Researcher: The target is the SH3 domain-binding glutamic acid-rich-like protein from Neognathae, and the binder is a 74-residue minibinder.

Target sequence: MVIRVFVASSSGSVAIKKRQQDVVRFLEANRIEFEEVDITMSEEKRQWMYKNIPEDRQPAQGNPLPPQIFSDDRYCGDYDGFFESKESNTVFSFLGLKPTLASKESEP

Starting binder: PTLAELERTFERLAQGFFDVLVALLDLLDAAKKRGDEEGARRAQEAIDRNNRGTVEAEEIMERMMEEVRRREAQ

Predicted structure:
């Protein structure tokens, strides 16, 4: 299972860049294995992303904003979903990973 | 305008600039596939202009939101 974060590295938007960085830095800090997929460098990857976001979760108009987060082929959500999962302490569930045992962790 | 109204405007601007970027990337890709080097160059120039416009608009929006935050803190 591979977490994929779809990004637009050539976007001029600082707001989008900060959101992308927030996701990537969180994954790195938690030692979660992931791959960045740059939709500005590959038409194939850009189209794959559009086709694989569930229809009922796509915006009514316009393009889905990066970052967009997948676990293999399963859509996890966008930045708002990720942010809410951090606020709710449910990020691992959001990513489809086993819950961390840090809160239950006790030394032997 | 309220902070909430400015934030909604900011979101609309970011969406708009990103939608233009995607359309220009599609045009760039199409030009490359047909061997249209001038079309590809023009599309890339348009991408660059759109990215610069995004930076400028976001800077303006940030300054406006900062001003509103300062007034509302009184």
């Amino acid at each position: 299972m591979v977490i994929r974060v779809f990004v637009a590295s050539s976007s001029g938007s600082v707001a989008i860049k900060k959101r992308q960085q927030d996701v990537v830095r969180f994954l790195e800090a938690n030692r979660i294995e992931f791959e960045e997929v740059d939709i500005t460098m590959s038409e194939e990857k850009r189209q794959w992303m559009y086709k694989n976001i569930p229809e009922d979760r796509q915006p009514a108009q316009g393009n889905p904003l990066p970052p967009q987060i997948f676990s293999d082929d399963r859509y996890c959500g966008d930045y708002d979903g990720f942010f809410e999962s951090k606020e709710s302490n449910t990020v691992f569930s959001f990513l489809g990973l086993k819950p961390t045992l840090a809160s239950k962790e006790s030394e032997p | 305008p309220t902070l909430a109204e400015l934030e909604r405007t900011f979101e609309r601007l970011a969406q708009g600039f990103f939608d233009v970027l995607v359309a220009l990337l599609d045009l760039l890709d199409a030009a490359k596939k047909r061997g249209d080097e001038e079309g590809a160059r023009r599309a890339q120039e348009a991408i660059d202009r759109n990215n610069r416009g995004t930076v400028e608009a976001e800077e303006i929006m940030e300054r406006m939101m900062e001003e509103v935050r300062r007034r509302e803190a009184q």

Where does the binder sit?

Modeller: Its first helix runs past target A15 and I16, the loop from G62 to P66, and a charged patch at E43 and R46. Its second helix meets the target stretch from S10 to A15. Every structure and outcome here is a computed prediction, with no binding measurements behind it.

Researcher: With the starting binder as the parent sequence, what does T54K do?

Modeller: It is predicted to weaken binding. The threonine, on helix 2, rests against target G12 and S13. Lysine keeps both contacts and hydrogen bonds to the target S11 backbone, but binder N51 loses its hold on G12. The longer side chain may be awkward beside this loop.

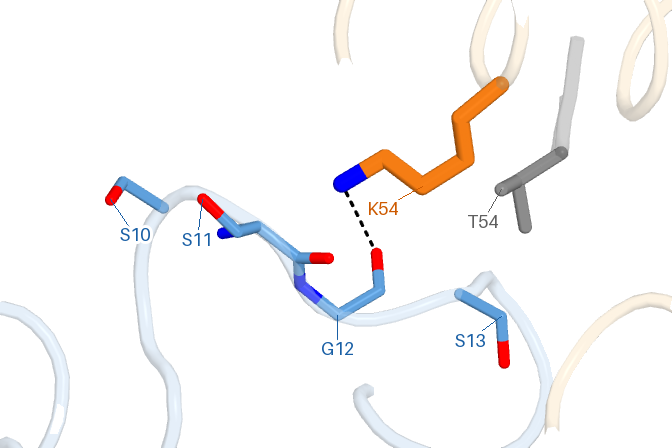
T54K beside target S10 to S13, with the old side chain gray, the new one orange and target residues blue. In every panel, a dashed line is a polar contact in that particular model; only those that persist from model to model count as bonds in the text.

Researcher: What about F18W, on helix 1?

Modeller: Predicted binding is about the same. Phenylalanine nestles among target I16, N63, L65 and P66. Tryptophan also reaches A8, I39 and T40 and hydrogen bonds to the P64 backbone. The contacts don't explain why this brings no gain, and F18 stays.

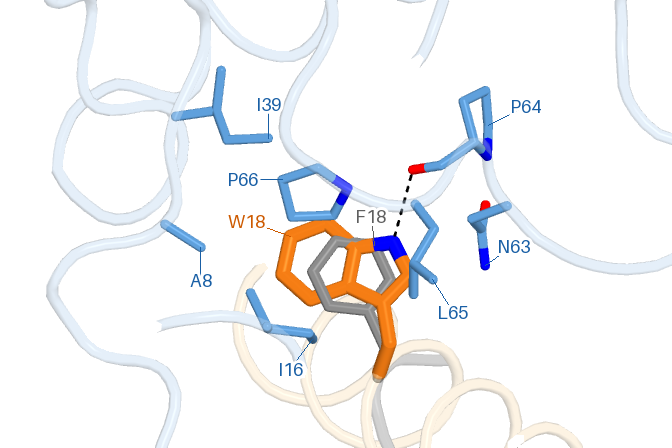
F18W among target A8, I16, I39 and N63 to P66.

Researcher: And E58T, on helix 2?

Modeller: The variant is level with the parent sequence by the score. Glutamate hydrogen bonds to target S13 and the backbone of V14 and A15. Threonine touches S13 and V14 but retains only the V14 bond, and binder N51 lets go of target G12. The full network appears dispensable.

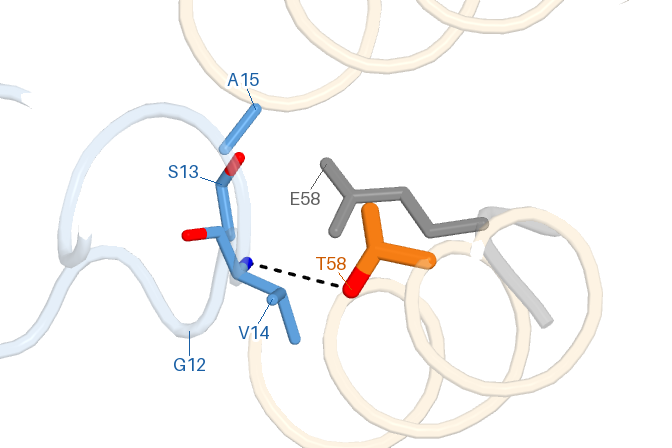
E58T next to target G12, S13, V14 and A15.

Researcher: How does T54S compare?

Modeller: It leaves predicted binding essentially unchanged. Serine lacks threonine's methyl group and touches target G12 but no longer S13, so a smaller residue seems acceptable here.

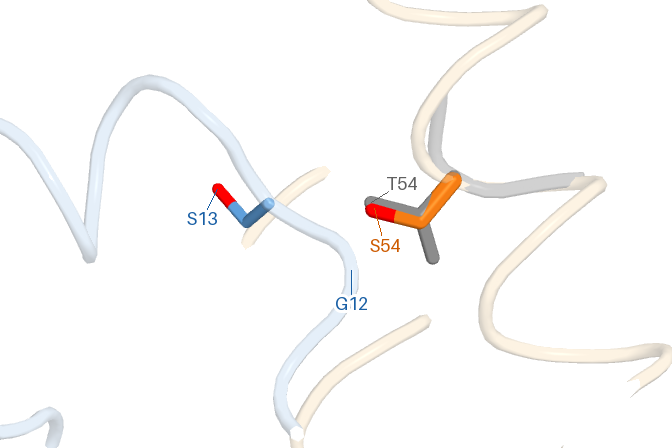
T54S alongside target G12 and S13.

Researcher: What happens with D19L?

Modeller: This variant is far inferior by the score. The aspartate on helix 1 lies against target G62 and hydrogen bonds to both the side chain and backbone of N63. With leucine, the binder cannot be placed reliably, so its contacts are unknown. Losing a side chain able to make those bonds is the likely cause.

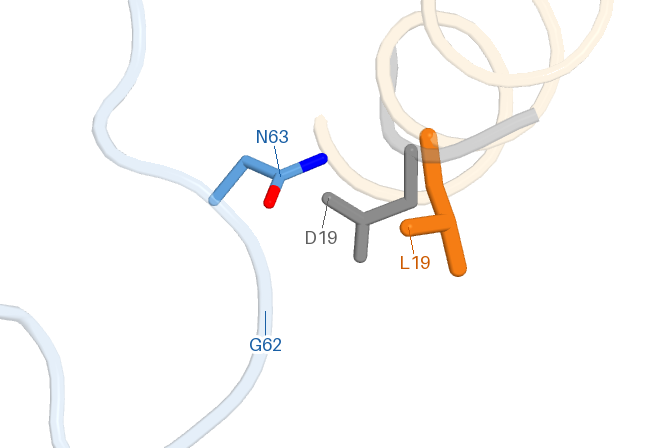
D19L with target G62 and N63.

Researcher: What does F18Y give?

Modeller: No real change in predicted binding. Tyrosine meets target I16, N63, L65 and P66 just as phenylalanine does, and its hydroxyl finds no hydrogen bond to the target. The shared aromatic ring probably does the work.

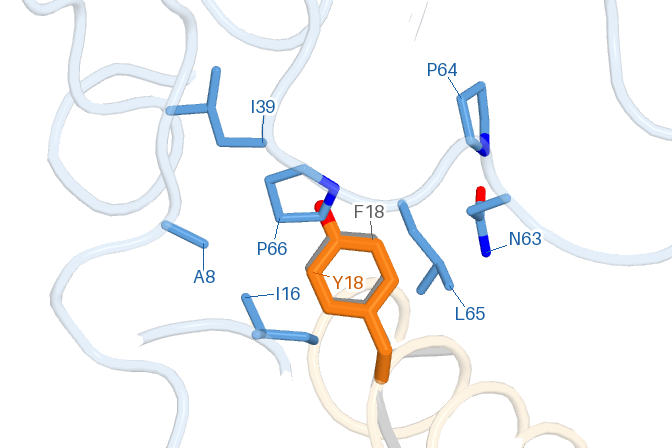
F18Y among target A8, I16, I39 and N63 to P66.

Researcher: And E58Y?

Modeller: It is predicted to bind about as tightly as the parent sequence, which is still the starting binder. Tyrosine keeps the hydrogen bond to target S13 and leans on V14, giving up glutamate's backbone bonds to V14 and A15. A negative charge seems unnecessary here.

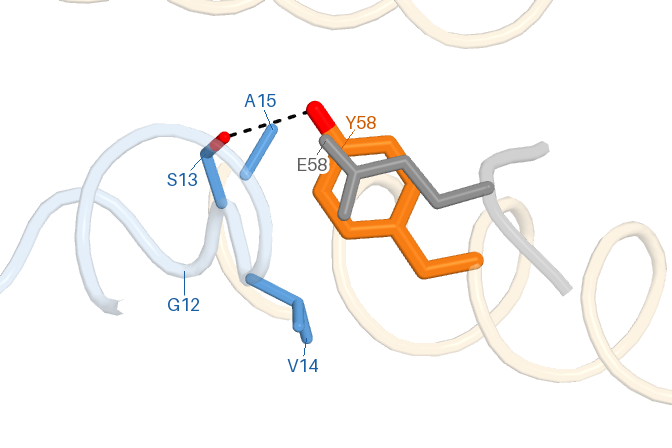
E58Y near target G12, S13, V14 and A15.

Researcher: How does L21F fare, on helix 1?

Modeller: It is predicted to strengthen binding. Leucine reaches only target S11, whereas phenylalanine spans S10, S11 and T40. The broad ring plausibly fills the space between two target loops. L21F joins the parent sequence.

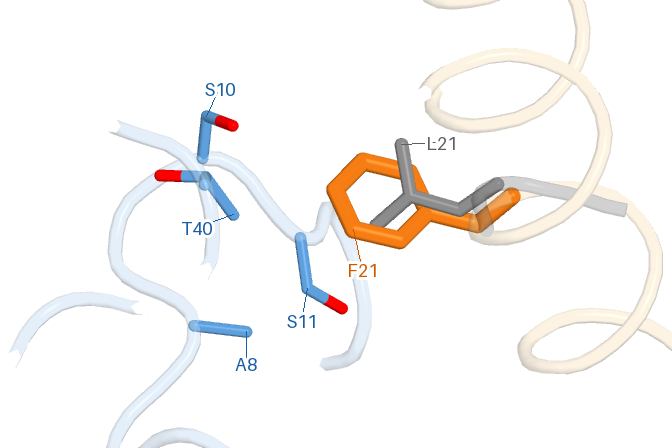
L21F with target A8, S10, S11 and T40.

Researcher: On that background, what does D26N do?

Modeller: By the score, it makes little difference. The salt bridge from helix 1 to target R46 becomes a neutral hydrogen bond, and binder E58 loses its bond to the target A15 backbone. A polar partner for the arginine may be enough. D26 is retained.

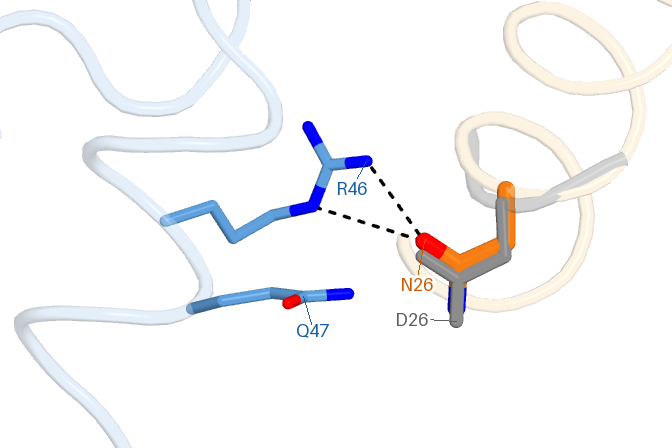
D26N beside target R46 and Q47.

Researcher: What about Q15W?

Modeller: The variant is predicted to bind much more weakly. Glutamine, on helix 1, hydrogen bonds to the target N63 backbone while lying against L65. Tryptophan keeps L65 and reaches P59, but the bond is gone. Added bulk apparently cannot replace that polar link.

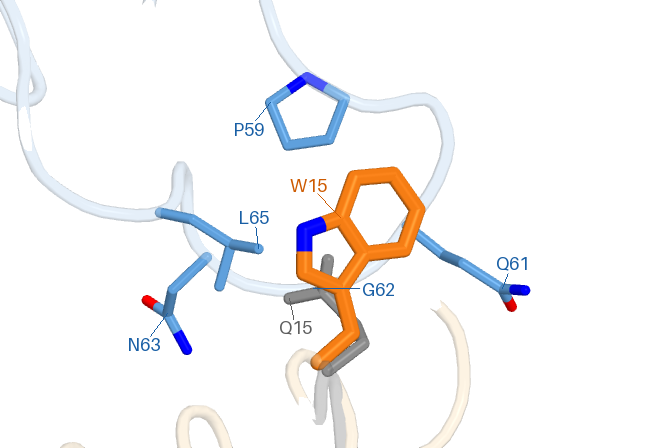
Q15W near target P59, Q61, G62, N63 and L65.

Researcher: And F21S?

Modeller: It is inferior by the score. Where phenylalanine covers target S10, S11 and T40, serine makes no lasting contact, and binder E58 also loses its bond to the target A15 backbone. Together with leucine, this suggests that position 21 rewards a large nonpolar surface. F21 stays.

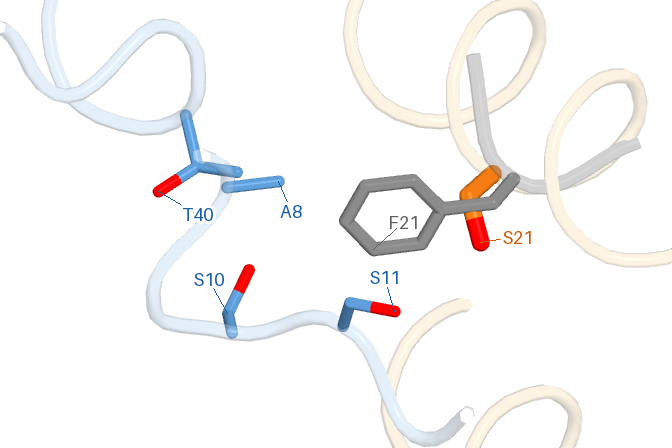
F21S with target A8, S10, S11 and T40.

Researcher: What is the effect of A14V in the binder's first helix?

Modeller: The variant is predicted to bind much more tightly. Alanine has no consistent contact with the target, while valine reaches I16, and a salt bridge appears between binder E11 and target R19. The branched side chain probably fills a small hydrophobic gap and may settle the helix so those charges pair. The parent sequence now carries A14V+L21F.

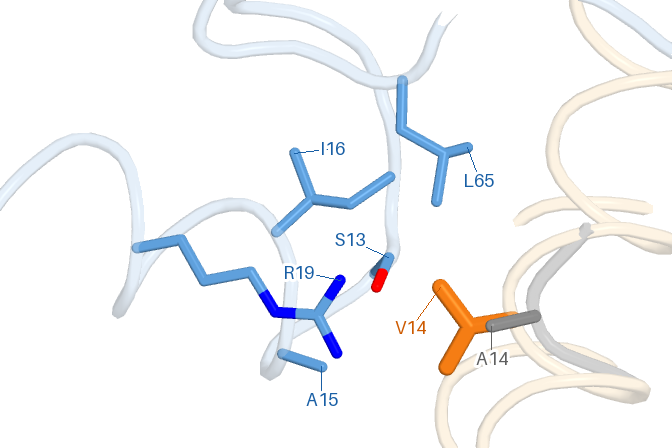
A14V among target S13, A15, I16, R19 and L65.

Researcher: How does T54H do against that?

Modeller: Histidine is predicted to weaken binding. Threonine now touches only target S13, and the ring adds G12, so lost contacts don't account for it. With lysine also unfavorable and serine tolerated, limited room is a reasonable inference.

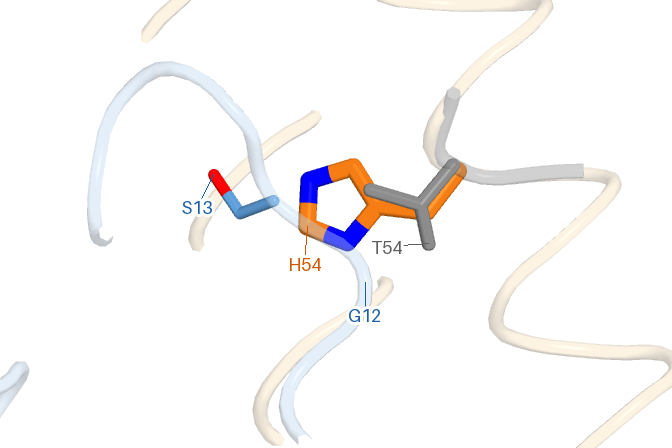
T54H alongside target G12 and S13.

Researcher: And V14W in the binder?

Modeller: It is far inferior by the score. Tryptophan lies against target A15 and R19 instead of I16, and binder E11 loses its salt bridge to R19, although binder E58 gains contact with target V14. The indole seems too large for the space valine occupies, and valine is kept.

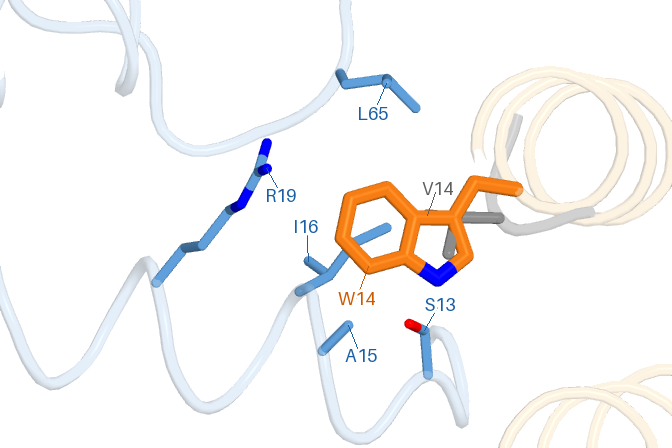
V14W among target S13, A15, I16, R19 and L65.

Researcher: What does D19N change?

Modeller: Predicted binding holds steady. Asparagine preserves aspartate's contact with target G62 and its bonds to N63, while binder F18 picks up target A8. Set beside leucine, this suggests that hydrogen bonding matters more than charge here.

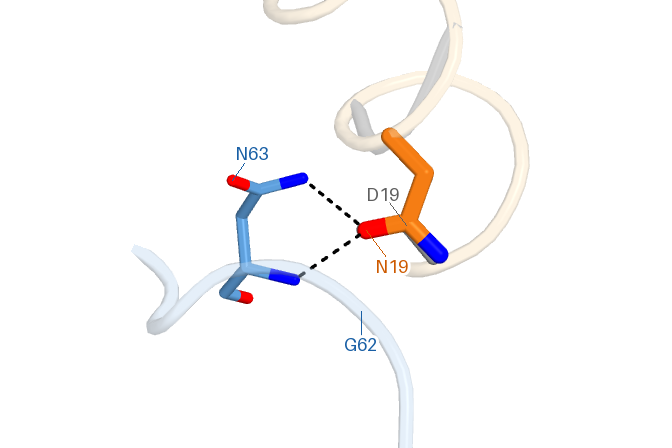
D19N with target G62 and N63.

Researcher: What about E45R, on helix 2?

Modeller: The score is much the same. Neither glutamate nor arginine engages the target in a sustained way, which is presumably why reversing the charge matters so little.

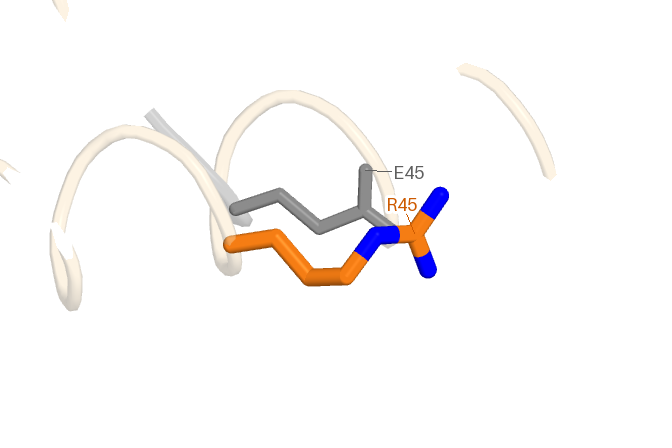
E45R on the binder, with no target residue near enough to draw.

Researcher: How does V22M compare?

Modeller: It is on a par with the parent sequence by the score. Valine, on helix 1, touches target N63, and methionine extends to I39 and R46 too. Binder F18 gains target A8 and S11, while binder D29 stops resting on target E43. The wider reach may be offset by the cost of ordering a flexible side chain.

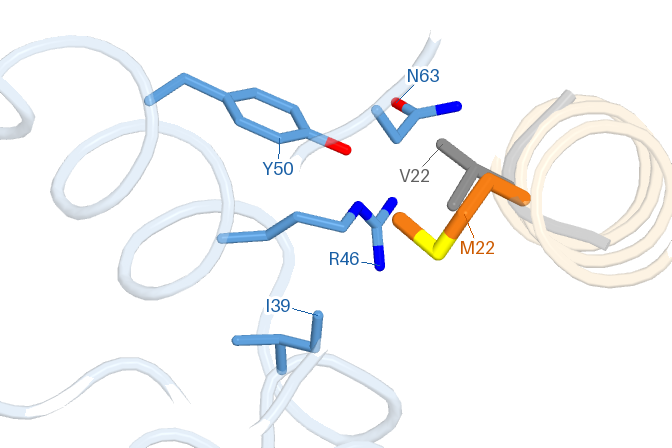
V22M among target I39, R46, Y50 and N63.

Researcher: And L25F?

Modeller: This variant is predicted to bind more weakly. Leucine, on helix 1, fits against target T40 and R46, but phenylalanine keeps only T40. Binder F18 gains target A8, yet binder D29 loses both its packing against E43 and its salt bridge to R46. The rigid ring may disturb this charged patch.

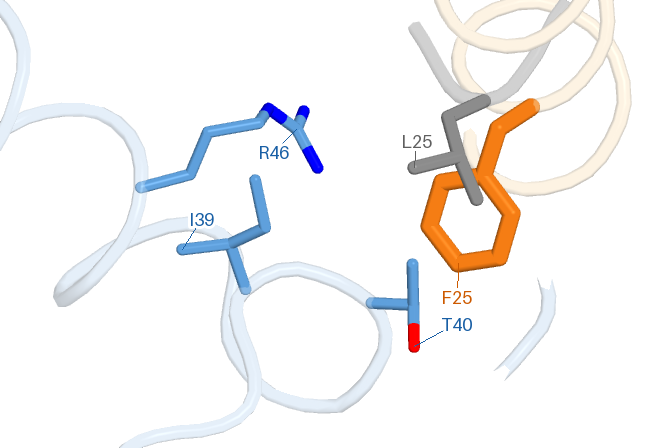
L25F beside target I39, T40 and R46.

Researcher: Which sequence ranks highest overall?

Modeller: The one carrying A14V+L21F, which is far superior to the starting binder by the score and has a confidently predicted interface.

Its sequence: PTLAELERTFERLVQGFFDVFVALLDLLDAAKKRGDEEGARRAQEAIDRNNRGTVEAEEIMERMMEEVRRREAQ

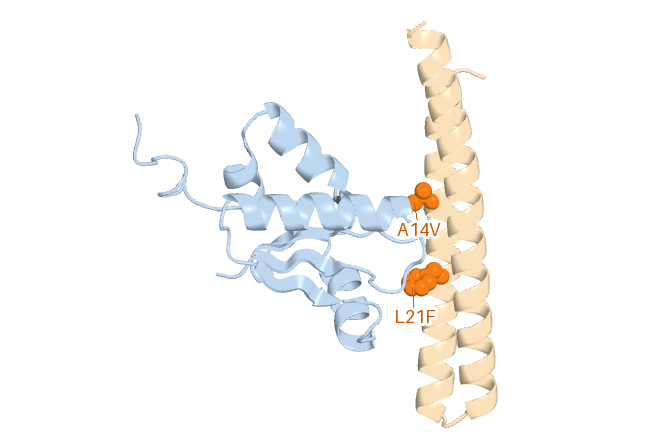
The whole complex, with the target pale blue, the binder pale orange and the A14V+L21F side chains as orange spheres.

Researcher: What does this target want from a binder?

Modeller: The predictions favor a first helix with nonpolar side chains sized to each site: valine at binder position 14 against target I16, an aromatic ring at 18 beside L65 and P66, phenylalanine at 21 across S10, S11 and T40, and leucine at 25 by R46. They also favor hydrogen bonds to target N63, from glutamine at 15 and aspartate or asparagine at 19.

Binder positions 22, 26, 45 and 58 tolerate the mutations described, and 54 suits threonine or serine. The predictions argue against tryptophan at 14 or 15, leucine at 19, serine at 21, phenylalanine at 25, and larger residues such as lysine or histidine at 54.